Designing an antibody against a bacterial nucleotidyl transferase domain protein

A lysine near the N terminus stood out on the target, a bacterial polymerase nucleotidyl transferase domain-containing protein. Lysine offers both a positive tip for polar partners and a hydrocarbon stem to lean against, and this one sat among the heavy-chain loops of the starting antibody Fv.

Target sequence: MDKAKIETILKELKERLTEIYGEDLIEIVLYGSYARGEASEDSDIDIFVLLKKVKNPFKERQKFAQIVWELSLKNDIVISALPVEYEQFQNKSLPIFCQAREEGVMI

Starting antibody: VH: QVKLVQSGAEVKKPGASVKVSCKASGYNFTLLNMAWVRQAPGQGLEWIGEIDPENGETNYAQKFQGRATMTADTSTSTVYMELSSLRSEDTAVYYCARGNLLSKAMDVWGQGTTVTVSS VL: DIQMTQSPSSLSASVGDRVTITCQASQDIGDDLNWYQQKPGKAPKLLIYYADRLYSGVPSRFSGSGSGTDYTFTISSLQPEDIATYYCQQDYKTPYTFGGGTKVEIK

Computed backbone of the complex, before any changes:
């Protein structure tokens, strides 16, 4: 997938998430194979949605699940978008958070 | 870990050219634009231009148009900035900096390369 | 070219003080405004992007606000490690010009 297509997809995603969250949306982080330059045609676009507060990650994800599904279907790709509390992203030593802090791309 | 490493300091005479390198690692080199910014001694930051490493497209500030040339080598993940017809007022620290995907904010910077132009 | 007028050029404040820096663009820049911190002998660091978005890992005492042509950067409680020069930058239209900088010192 070329850079212009990725930018278009992520721009729309950011706009839609900003409409839902406003100032509660701290950052959107691209991580995984696209951030590392290892993506293939079948690779997922991996996203953390960093929010001020996340009480229940499963319920939080449902607030934007339809948007992610629509963008994925429209563009024939898989977008994996996970809500994460900003403080936990910054402070936890989970390998995936460490990798995203080190090599992720802010959107 | 994302890192930008620049070439070492340069001393040049007026009228010469200088070519500064910026080697990127730890991220998808072609995904993000690379900008060049300079800072004369005791002065503020001055944006020179940017390059898209995917296709080689460049944008230069008008002040540098015709004197600055940016290129990218994807095989080595390195961006180059060449500044020609050097003058004493080109004496500065030259930084490369990575732009973000949607915003052009520069989130990772090289260590800087001091270029001194003296007769 | 879009000119960025930053005020004040320098200021001196006590630890714990609220510090405010302003940046005025010569035209509407659509919130495409970034703030950087630079310590002597070091490269700048991104603090704020898109006028009010806190970059990953940046302490919450830093904030940005504003719209159109008028933007404000605030340190809610100045710390000793905040001694630095701060720059605004627009990324609305090339060339992506910087403000003149504000040097912040401790009394």
């Amino acid at each position: 997938m070329d850079k212009a297509k990725i930018e278009t997809i992520l721009k729309e995603l950011k706009e839609r998430l900003t409409e839902i969250y406003g100032e509660d949306l701290i950052e959107i982080v691209l991580y995984g194979s696209y951030a590392r330059g290892e993506a293939s045609e079948d690779s997922d676009i991996d996203i953390f949605v960093l929010l001020k507060k996340v009480k229940n990650p499963f319920k939080e994800r449902q607030k934007f699940a339809q948007i992610v599904w629509e963008l994925s279907l429209k563009n024939d790709i898989v977008i994996s978008a996970l809500p994460v509390e900003y403080e936990q992203f910054q402070n936890k030593s989970l390998p995936i958070f460490c990798q995203a802090r080190e090599e992720g791309v802010m959107i | 870990q994302v890192k930008l490493v620049q070439s070492g300091a340069e001393v040049k005479k007026p009228g010469a050219s200088v070519k500064v390198s910026c080697k990127a690692s730890g991220y998808n080199f072609t995904l993000l634009n690379m900008a060049w910014v300079r800072q004369a001694p005791g002065q503020g930051l001055e944006w020179i231009g940017e390059i898209d490493p995917e296709n080689g497209e460049t944008n230069y500030a008008q002040k540098f148009q015709g004197r600055a040339t940016m290129t990218a080598d994807t095989s080595t993940s390195t961006v180059y900035m060449e500044l020609s017809s050097l003058r004493s007022e080109d004496t500065a620290v030259y930084y490369c900096a990575r732009g973000n995907l949607l915003s052009k904010a520069m989130d990772v910077w090289g260590q800087g390369t001091t270029v001194t132009v003296s007769s | 070219d879009i000119q960025m007028t930053q005020s004040p050029s320098s200021l001196s404040a006590s630890v714990g003080d609220r510090v405010t820096i302003t940046c005025q663009a010569s035209q509407d820049i659509g919130d495409d405004l970034n703030w950087y911190q630079q310590k002597p002998g070091k490269a700048p660091k991104l603090l704020i992007y898109y006028a009010d978005r806190l970059y990953s890992g940046v302490p919450s005492r830093f904030s940005g606000s504003g719209s159109g042509t008028d933007y404000t950067f605030t340190i809610s409680s100045l710390q000793p490690e905040d001694i630095a020069t701060y720059y605004c930058q627009q990324d609305y239209k090339t060339p992506y010009t910087f403000g003149g900088g504000t040097k912040v010192e401790i009394k």

Nothing was measured here: all structures and outcomes are computed predictions. Antibody residues are marked HC (heavy chain) or LC (light chain) and numbered sequentially along each chain. Unmarked residues belong to the target.

At the start, that lysine, K3, formed a salt bridge with HC D52 and hydrogen bonds with HC N33 and the backbone of HC L31. HC N28 held the backbone of Y34 and A35, while HC L102 in CDR-H3 lay against E7, L10, K11, K14 and I107. Each design was made from, and compared with, the best so far, called the reference.

Should HC Y27F/L31F/D52V be made, the prediction ran, recognition would deteriorate sharply. No reliable pose emerged. Valine cannot reproduce the salt bridge from HC D52 to K3, a plausible cost, though the two CDR-H1 substitutions may have contributed.

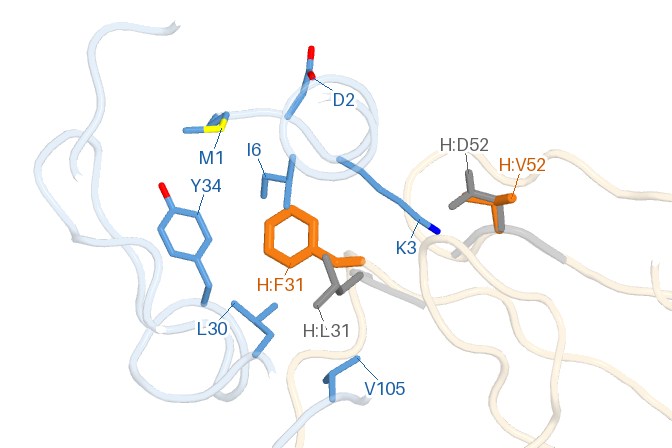
HC L31F/D52V laid onto the reference pose near K3, I6 and Y34, with old side chains gray, new ones orange and target residues blue. These views use one predicted model apiece and draw its polar contacts as dashes; the text counts only contacts that most of the models share.

For HC L32T with LC Y49M, the computed call was worse. HC L32 had rested on V105, and the framework residue LC Y49 had grazed the surface around E27. The new contacts were uncertain, but threonine may have been too short to cover V105.

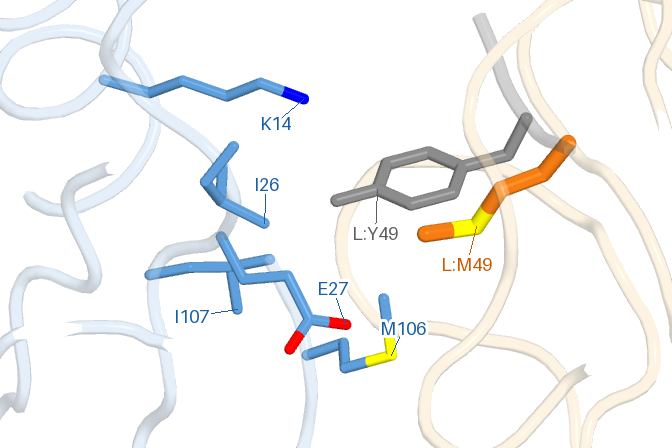
LC Y49M beside target K14, I26, E27 and I107.

The summary for HC L32A/L102I with LC D31N was a large predicted setback. The antibody could not be placed with confidence. LC D31 had lacked a lasting contact, so suspicion fell on trimming the side chain over V105 or moving the branch point of the one against L10 and I107.

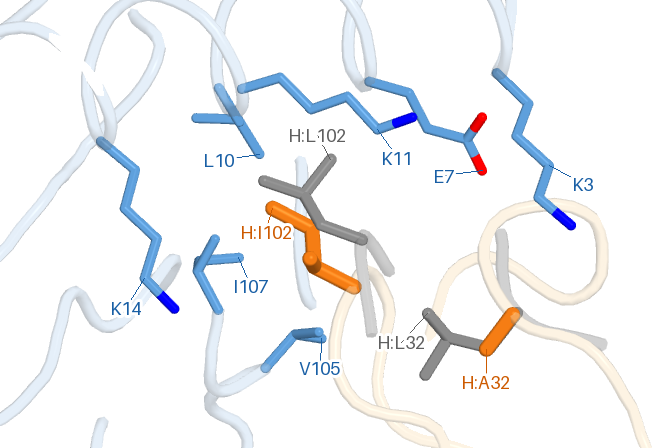
HC L32A/L102I with target L10, K11, V105 and I107.

The binder was changed by HC L32Q/L102F, and predicted binding improved, making this the reference. Glutamine kept the contact with V105. Phenylalanine retained E7, L10, K11 and I107 and exchanged K14 for V105, perhaps filling this largely hydrophobic patch better. Hydrogen bonds also appeared from HC T30 and HC E54 to K3, and from HC N100 to the M106 backbone. Neither substitution could be credited alone.

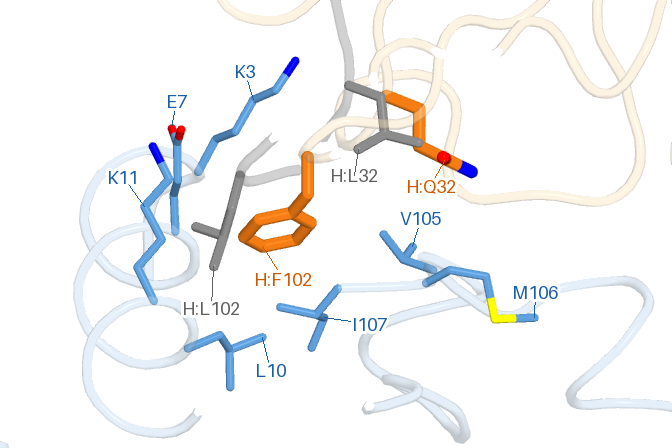
HC L32Q/L102F with target E7, L10, K11, V105 and I107.

With HC D107G, recognition was expected to deteriorate badly. This CDR-H3 aspartate had no stable target contact, so contacts did not explain why the pose became uncertain. A flexible glycine may have loosened the loop's base.

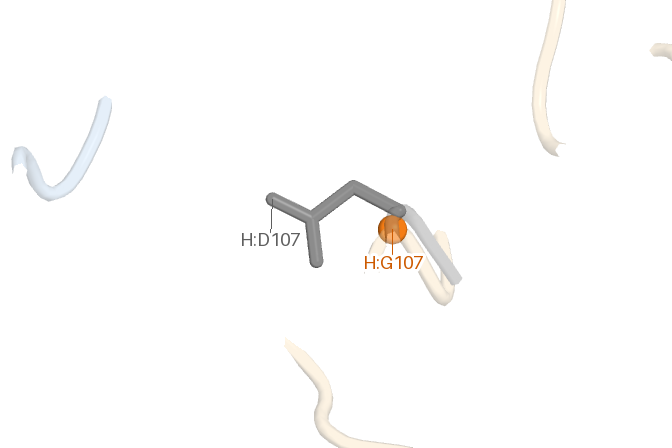
HC D107G, with no target residue close enough to draw.

HC Q32S with LC R53T/L54M drew a computed call of far worse. HC Q32 had covered V105, LC R53 had bonded to the I26 backbone, and LC L54 had brushed Y86. Shorter side chains at the first two positions might have fallen out of reach, but there was no dependable pose to check.

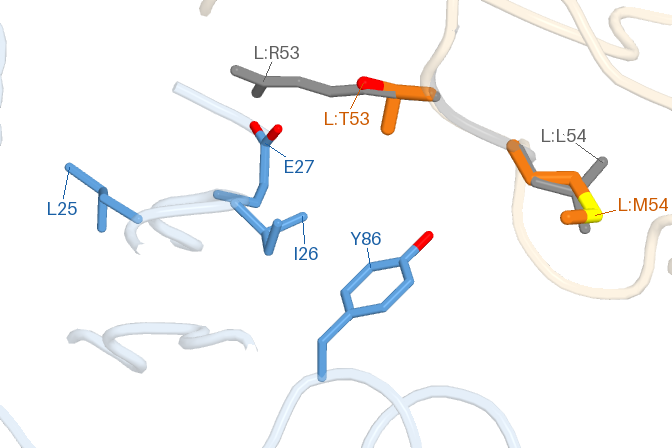
LC R53T/L54M laid onto the reference pose near target I26, E27 and Y86.

HC L31I amounted to a large predicted setback. The leucine had bonded to K3 through its backbone, which isoleucine could also do, yet the complex became uncertain. Branching closer to the main chain may have suited CDR-H1 less well.

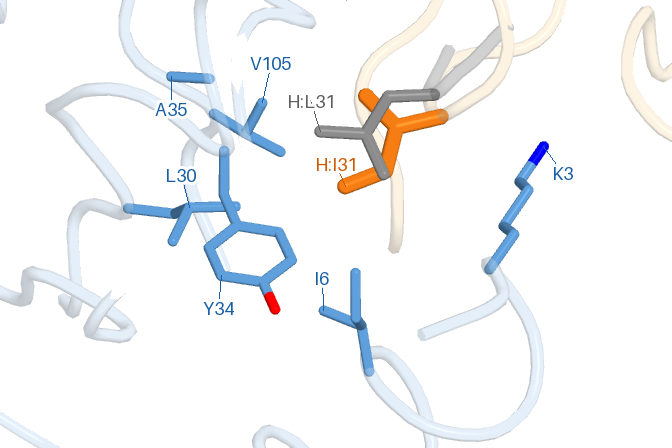
HC L31I near target K3, I6, L30 and Y34.

After the substitution LC D91S, modelled binding improved, and this design became the reference. Neither residue at this CDR-L3 position touched the target consistently, so direct contacts left the gain unexplained.

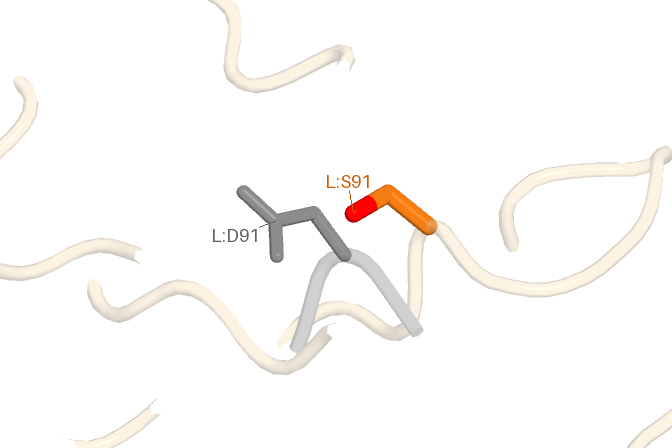
LC D91S, with no target residue within drawing distance.

Were HC G26D/L31I/D52S made, recognition was predicted to deteriorate. HC I31 kept the backbone bond to K3, but HC S52 offered that lysine a hydrogen bond in place of a salt bridge, probably a poorer match for its charge. HC D26 lost a faint touch on E103, HC N28 its bond to A35, and HC F102 its contact with K11.

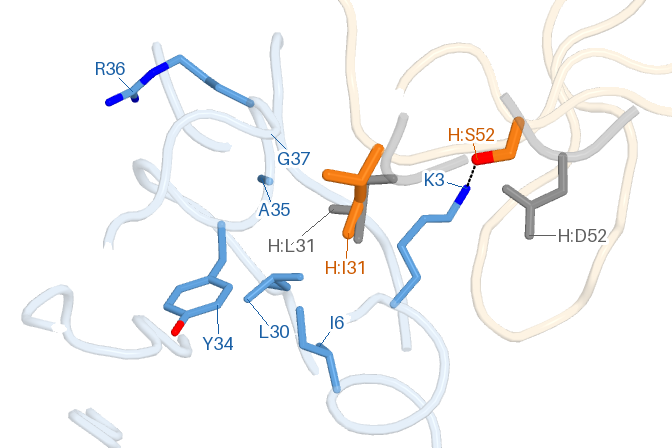
HC L31I/D52S with target K3, I6, Y34 and A35.

For HC T30Q with LC R53H/Y55K, the computed call was better, and all three were carried into the reference. LC R53 had by now settled near the positive K14. The mostly neutral histidine bonded to the I26 backbone instead, plausibly easing repulsion, and LC Y50 gained packing against I107. HC Q30 kept the backbone bond to K3 and LC K55 made no steady contact, although either could have helped indirectly.

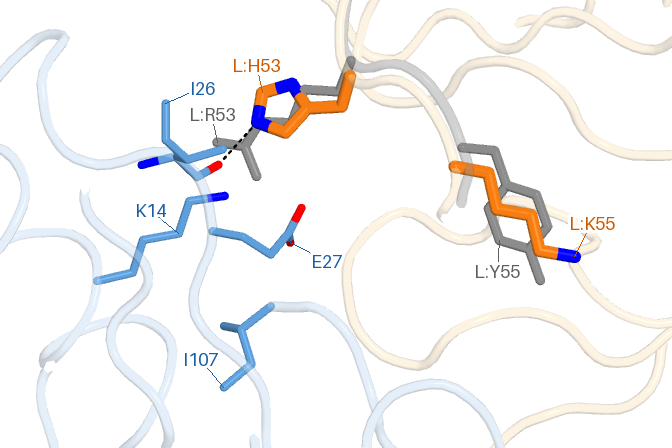
LC R53H/Y55K with target K14, I26, E27 and I107.

The summary for HC Q30T/Q32L/F102L was a large modelled setback. This restored the starting heavy chain. HC L102 touched K14 instead of V105, HC T30 only grazed K3, and HC E54 lost its hydrogen bond to K3 and HC L101 its packing there. New contacts from LC Y50 and LC S56 apparently could not compensate.

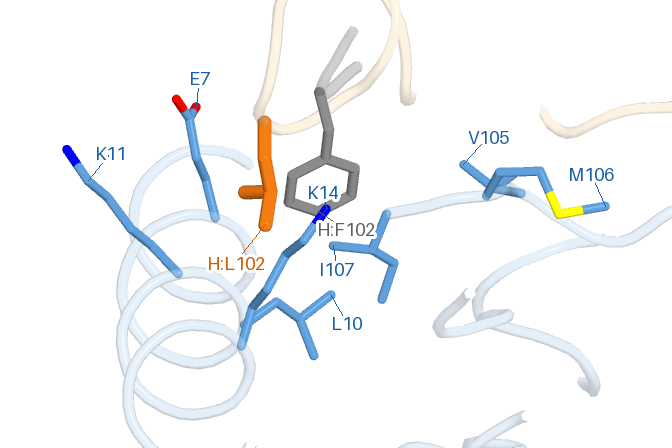
HC F102L among target E7, L10, K11, K14 and V105.

The binder was changed by HC D52Y with LC Y49W, and severe predicted impairment followed. No trustworthy pose remained. One substitution removed the charged partner of K3, and the other replaced a tyrosine that now bonded to E27 and lay against M106. Lost polar contacts or added bulk could have been responsible.

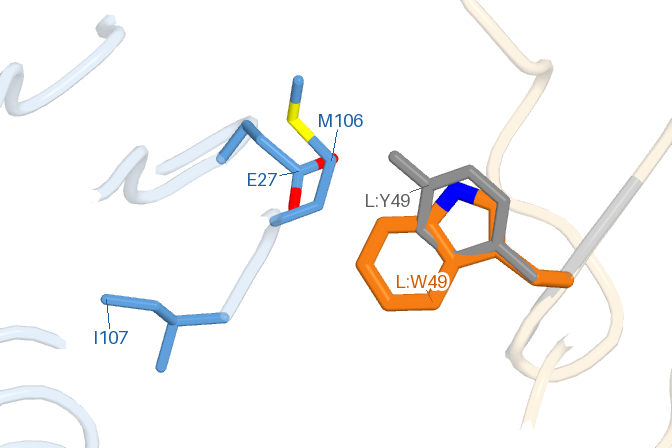
LC Y49W laid onto the reference pose beside target E27, M106 and I107.

With HC F102V and LC S56D, recognition was expected to deteriorate steeply. Valine still reached L10, K11 and I107 but missed E7 and V105. LC Y49 lost its packing, and LC Y50 its bond to I107. LC D56 did form hydrogen bonds with Y86 and Q90, which seemed a poor trade for those losses.

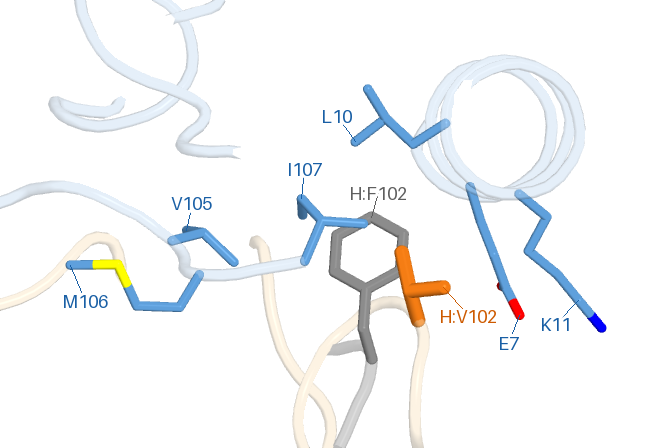
HC F102V with target E7, L10, K11, V105 and I107.

HC Y27F/L31I/E54S received a computed call of far worse. HC F27 found E103 and HC I31 found I6, but the hydrogen bonds to K3 from HC positions 30, 31 and 54 vanished, as did a salt bridge between HC K104 and E7. The added packing appeared to be worth less than that polar network.

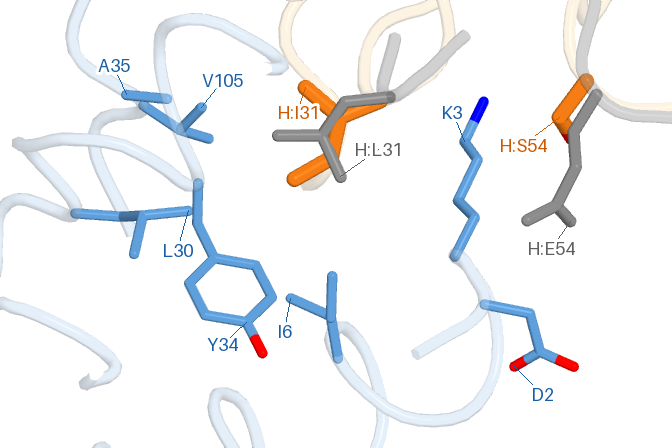
HC L31I/E54S around target D2, K3 and I6.

HC L31W came out as a predicted setback. Tryptophan spread across K3, I6, L30 and Y34, but the backbone hydrogen bond to K3 was gone. Accommodating the large ring may have shifted the main chain, a reminder that a side chain can spoil a bond it takes no part in.

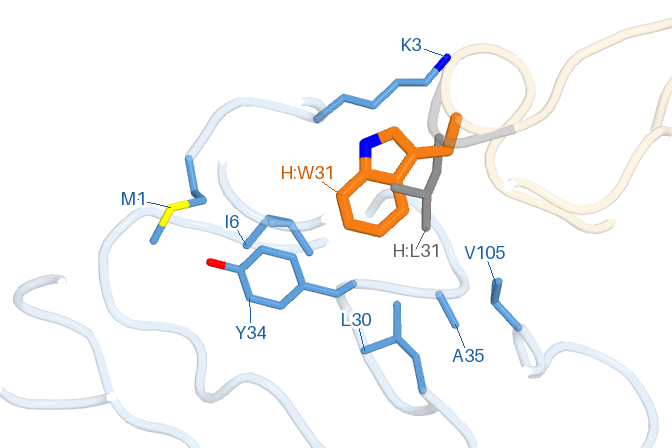
HC L31W with target K3, I6, L30 and Y34.

When the binder took HC L31E/F102W with LC Y49W, modelled binding was heavily impaired. The old residues had engaged K3, the L10 patch and E27 respectively, and their replacements could not be placed reliably. The tryptophans may have been oversized, but their effects could not be separated from the new charge.

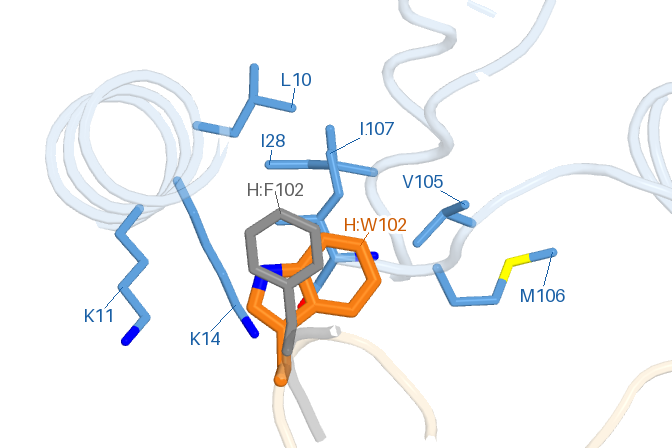
HC F102W laid onto the reference pose near target L10, K11, V105 and I107.

Should HC N28W/N100M be combined with LC Y49W, the forecast was much poorer recognition. All three positions still touched the target, but their hydrogen bonds disappeared: those to the backbones of Y34, A35 and M106, and that to E27. HC F102 also slipped off E7 and V105. Greasier side chains seemed ill suited to these polar groups.

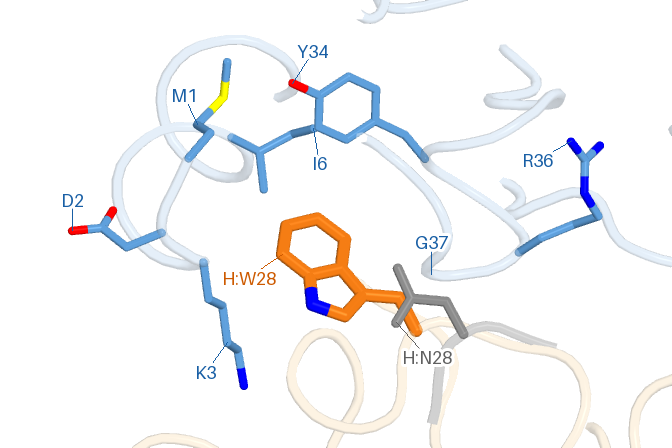
HC N28W beside target I6, Y34, R36 and G37.

For HC P53Y, the computed call was worse. The CDR-H2 proline had only skimmed K3, and tyrosine found no steady partner. In neighbouring CDR-H1, HC N28 lost its hold on Y34 and R36, and HC L31 its bond to K3. Proline's rigidity may have helped position both loops.

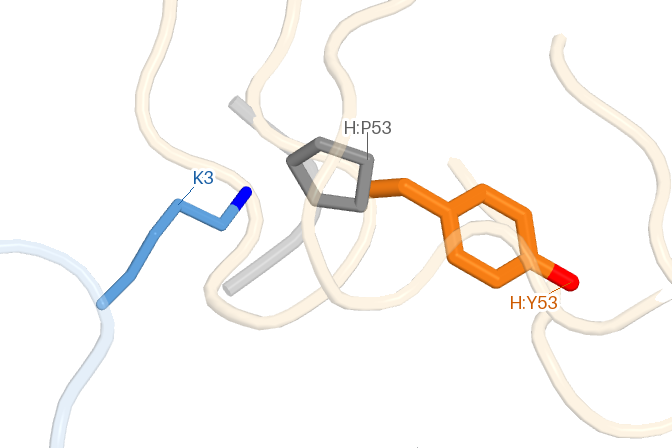
HC P53Y with target K3.

The best design overall carried HC T30Q/L32Q/L102F and LC R53H/Y55K/D91S. It was predicted to be far better than the start, with a confidently modelled interface.

Final antibody: VH: QVKLVQSGAEVKKPGASVKVSCKASGYNFQLQNMAWVRQAPGQGLEWIGEIDPENGETNYAQKFQGRATMTADTSTSTVYMELSSLRSEDTAVYYCARGNLFSKAMDVWGQGTTVTVSS VL: DIQMTQSPSSLSASVGDRVTITCQASQDIGDDLNWYQQKPGKAPKLLIYYADHLKSGVPSRFSGSGSGTDYTFTISSLQPEDIATYYCQQSYKTPYTFGGGTKVEIK

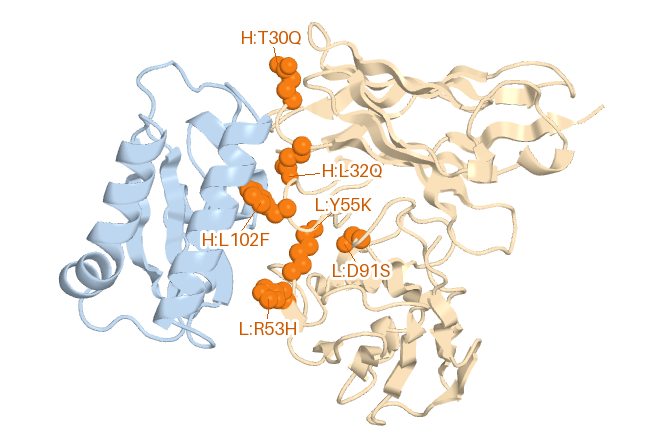
The final complex, with the target pale blue, the antibody pale orange and side chains that differ from the start as orange spheres.

The predictions favor a binder that surrounds K3 with polar partners: a negative charge at HC D52, hydrogen bonds from HC N33 and HC E54, and backbone bonds from HC positions 30 and 31, with leucine preferred at the latter. On the patch around L10, V105 and I107, they favor phenylalanine at HC 102 accompanied by glutamine at HC 32, while HC K104 pairs with nearby E7. Exposed target backbone suits hydrogen-bonding residues such as HC N28, HC N100, LC Y50 and LC H53, and E27 suits the tyrosine at LC 49.

They argue against trading these hydrogen bonds for bulk, shrinking HC F102 and, more tentatively, placing positive charge beside K14. Much of that evidence came from combined substitutions. Single substitutions supported serine over aspartate at LC 91, and keeping HC L31, HC P53 and HC D107, whose side chains may matter most for holding the loops in shape.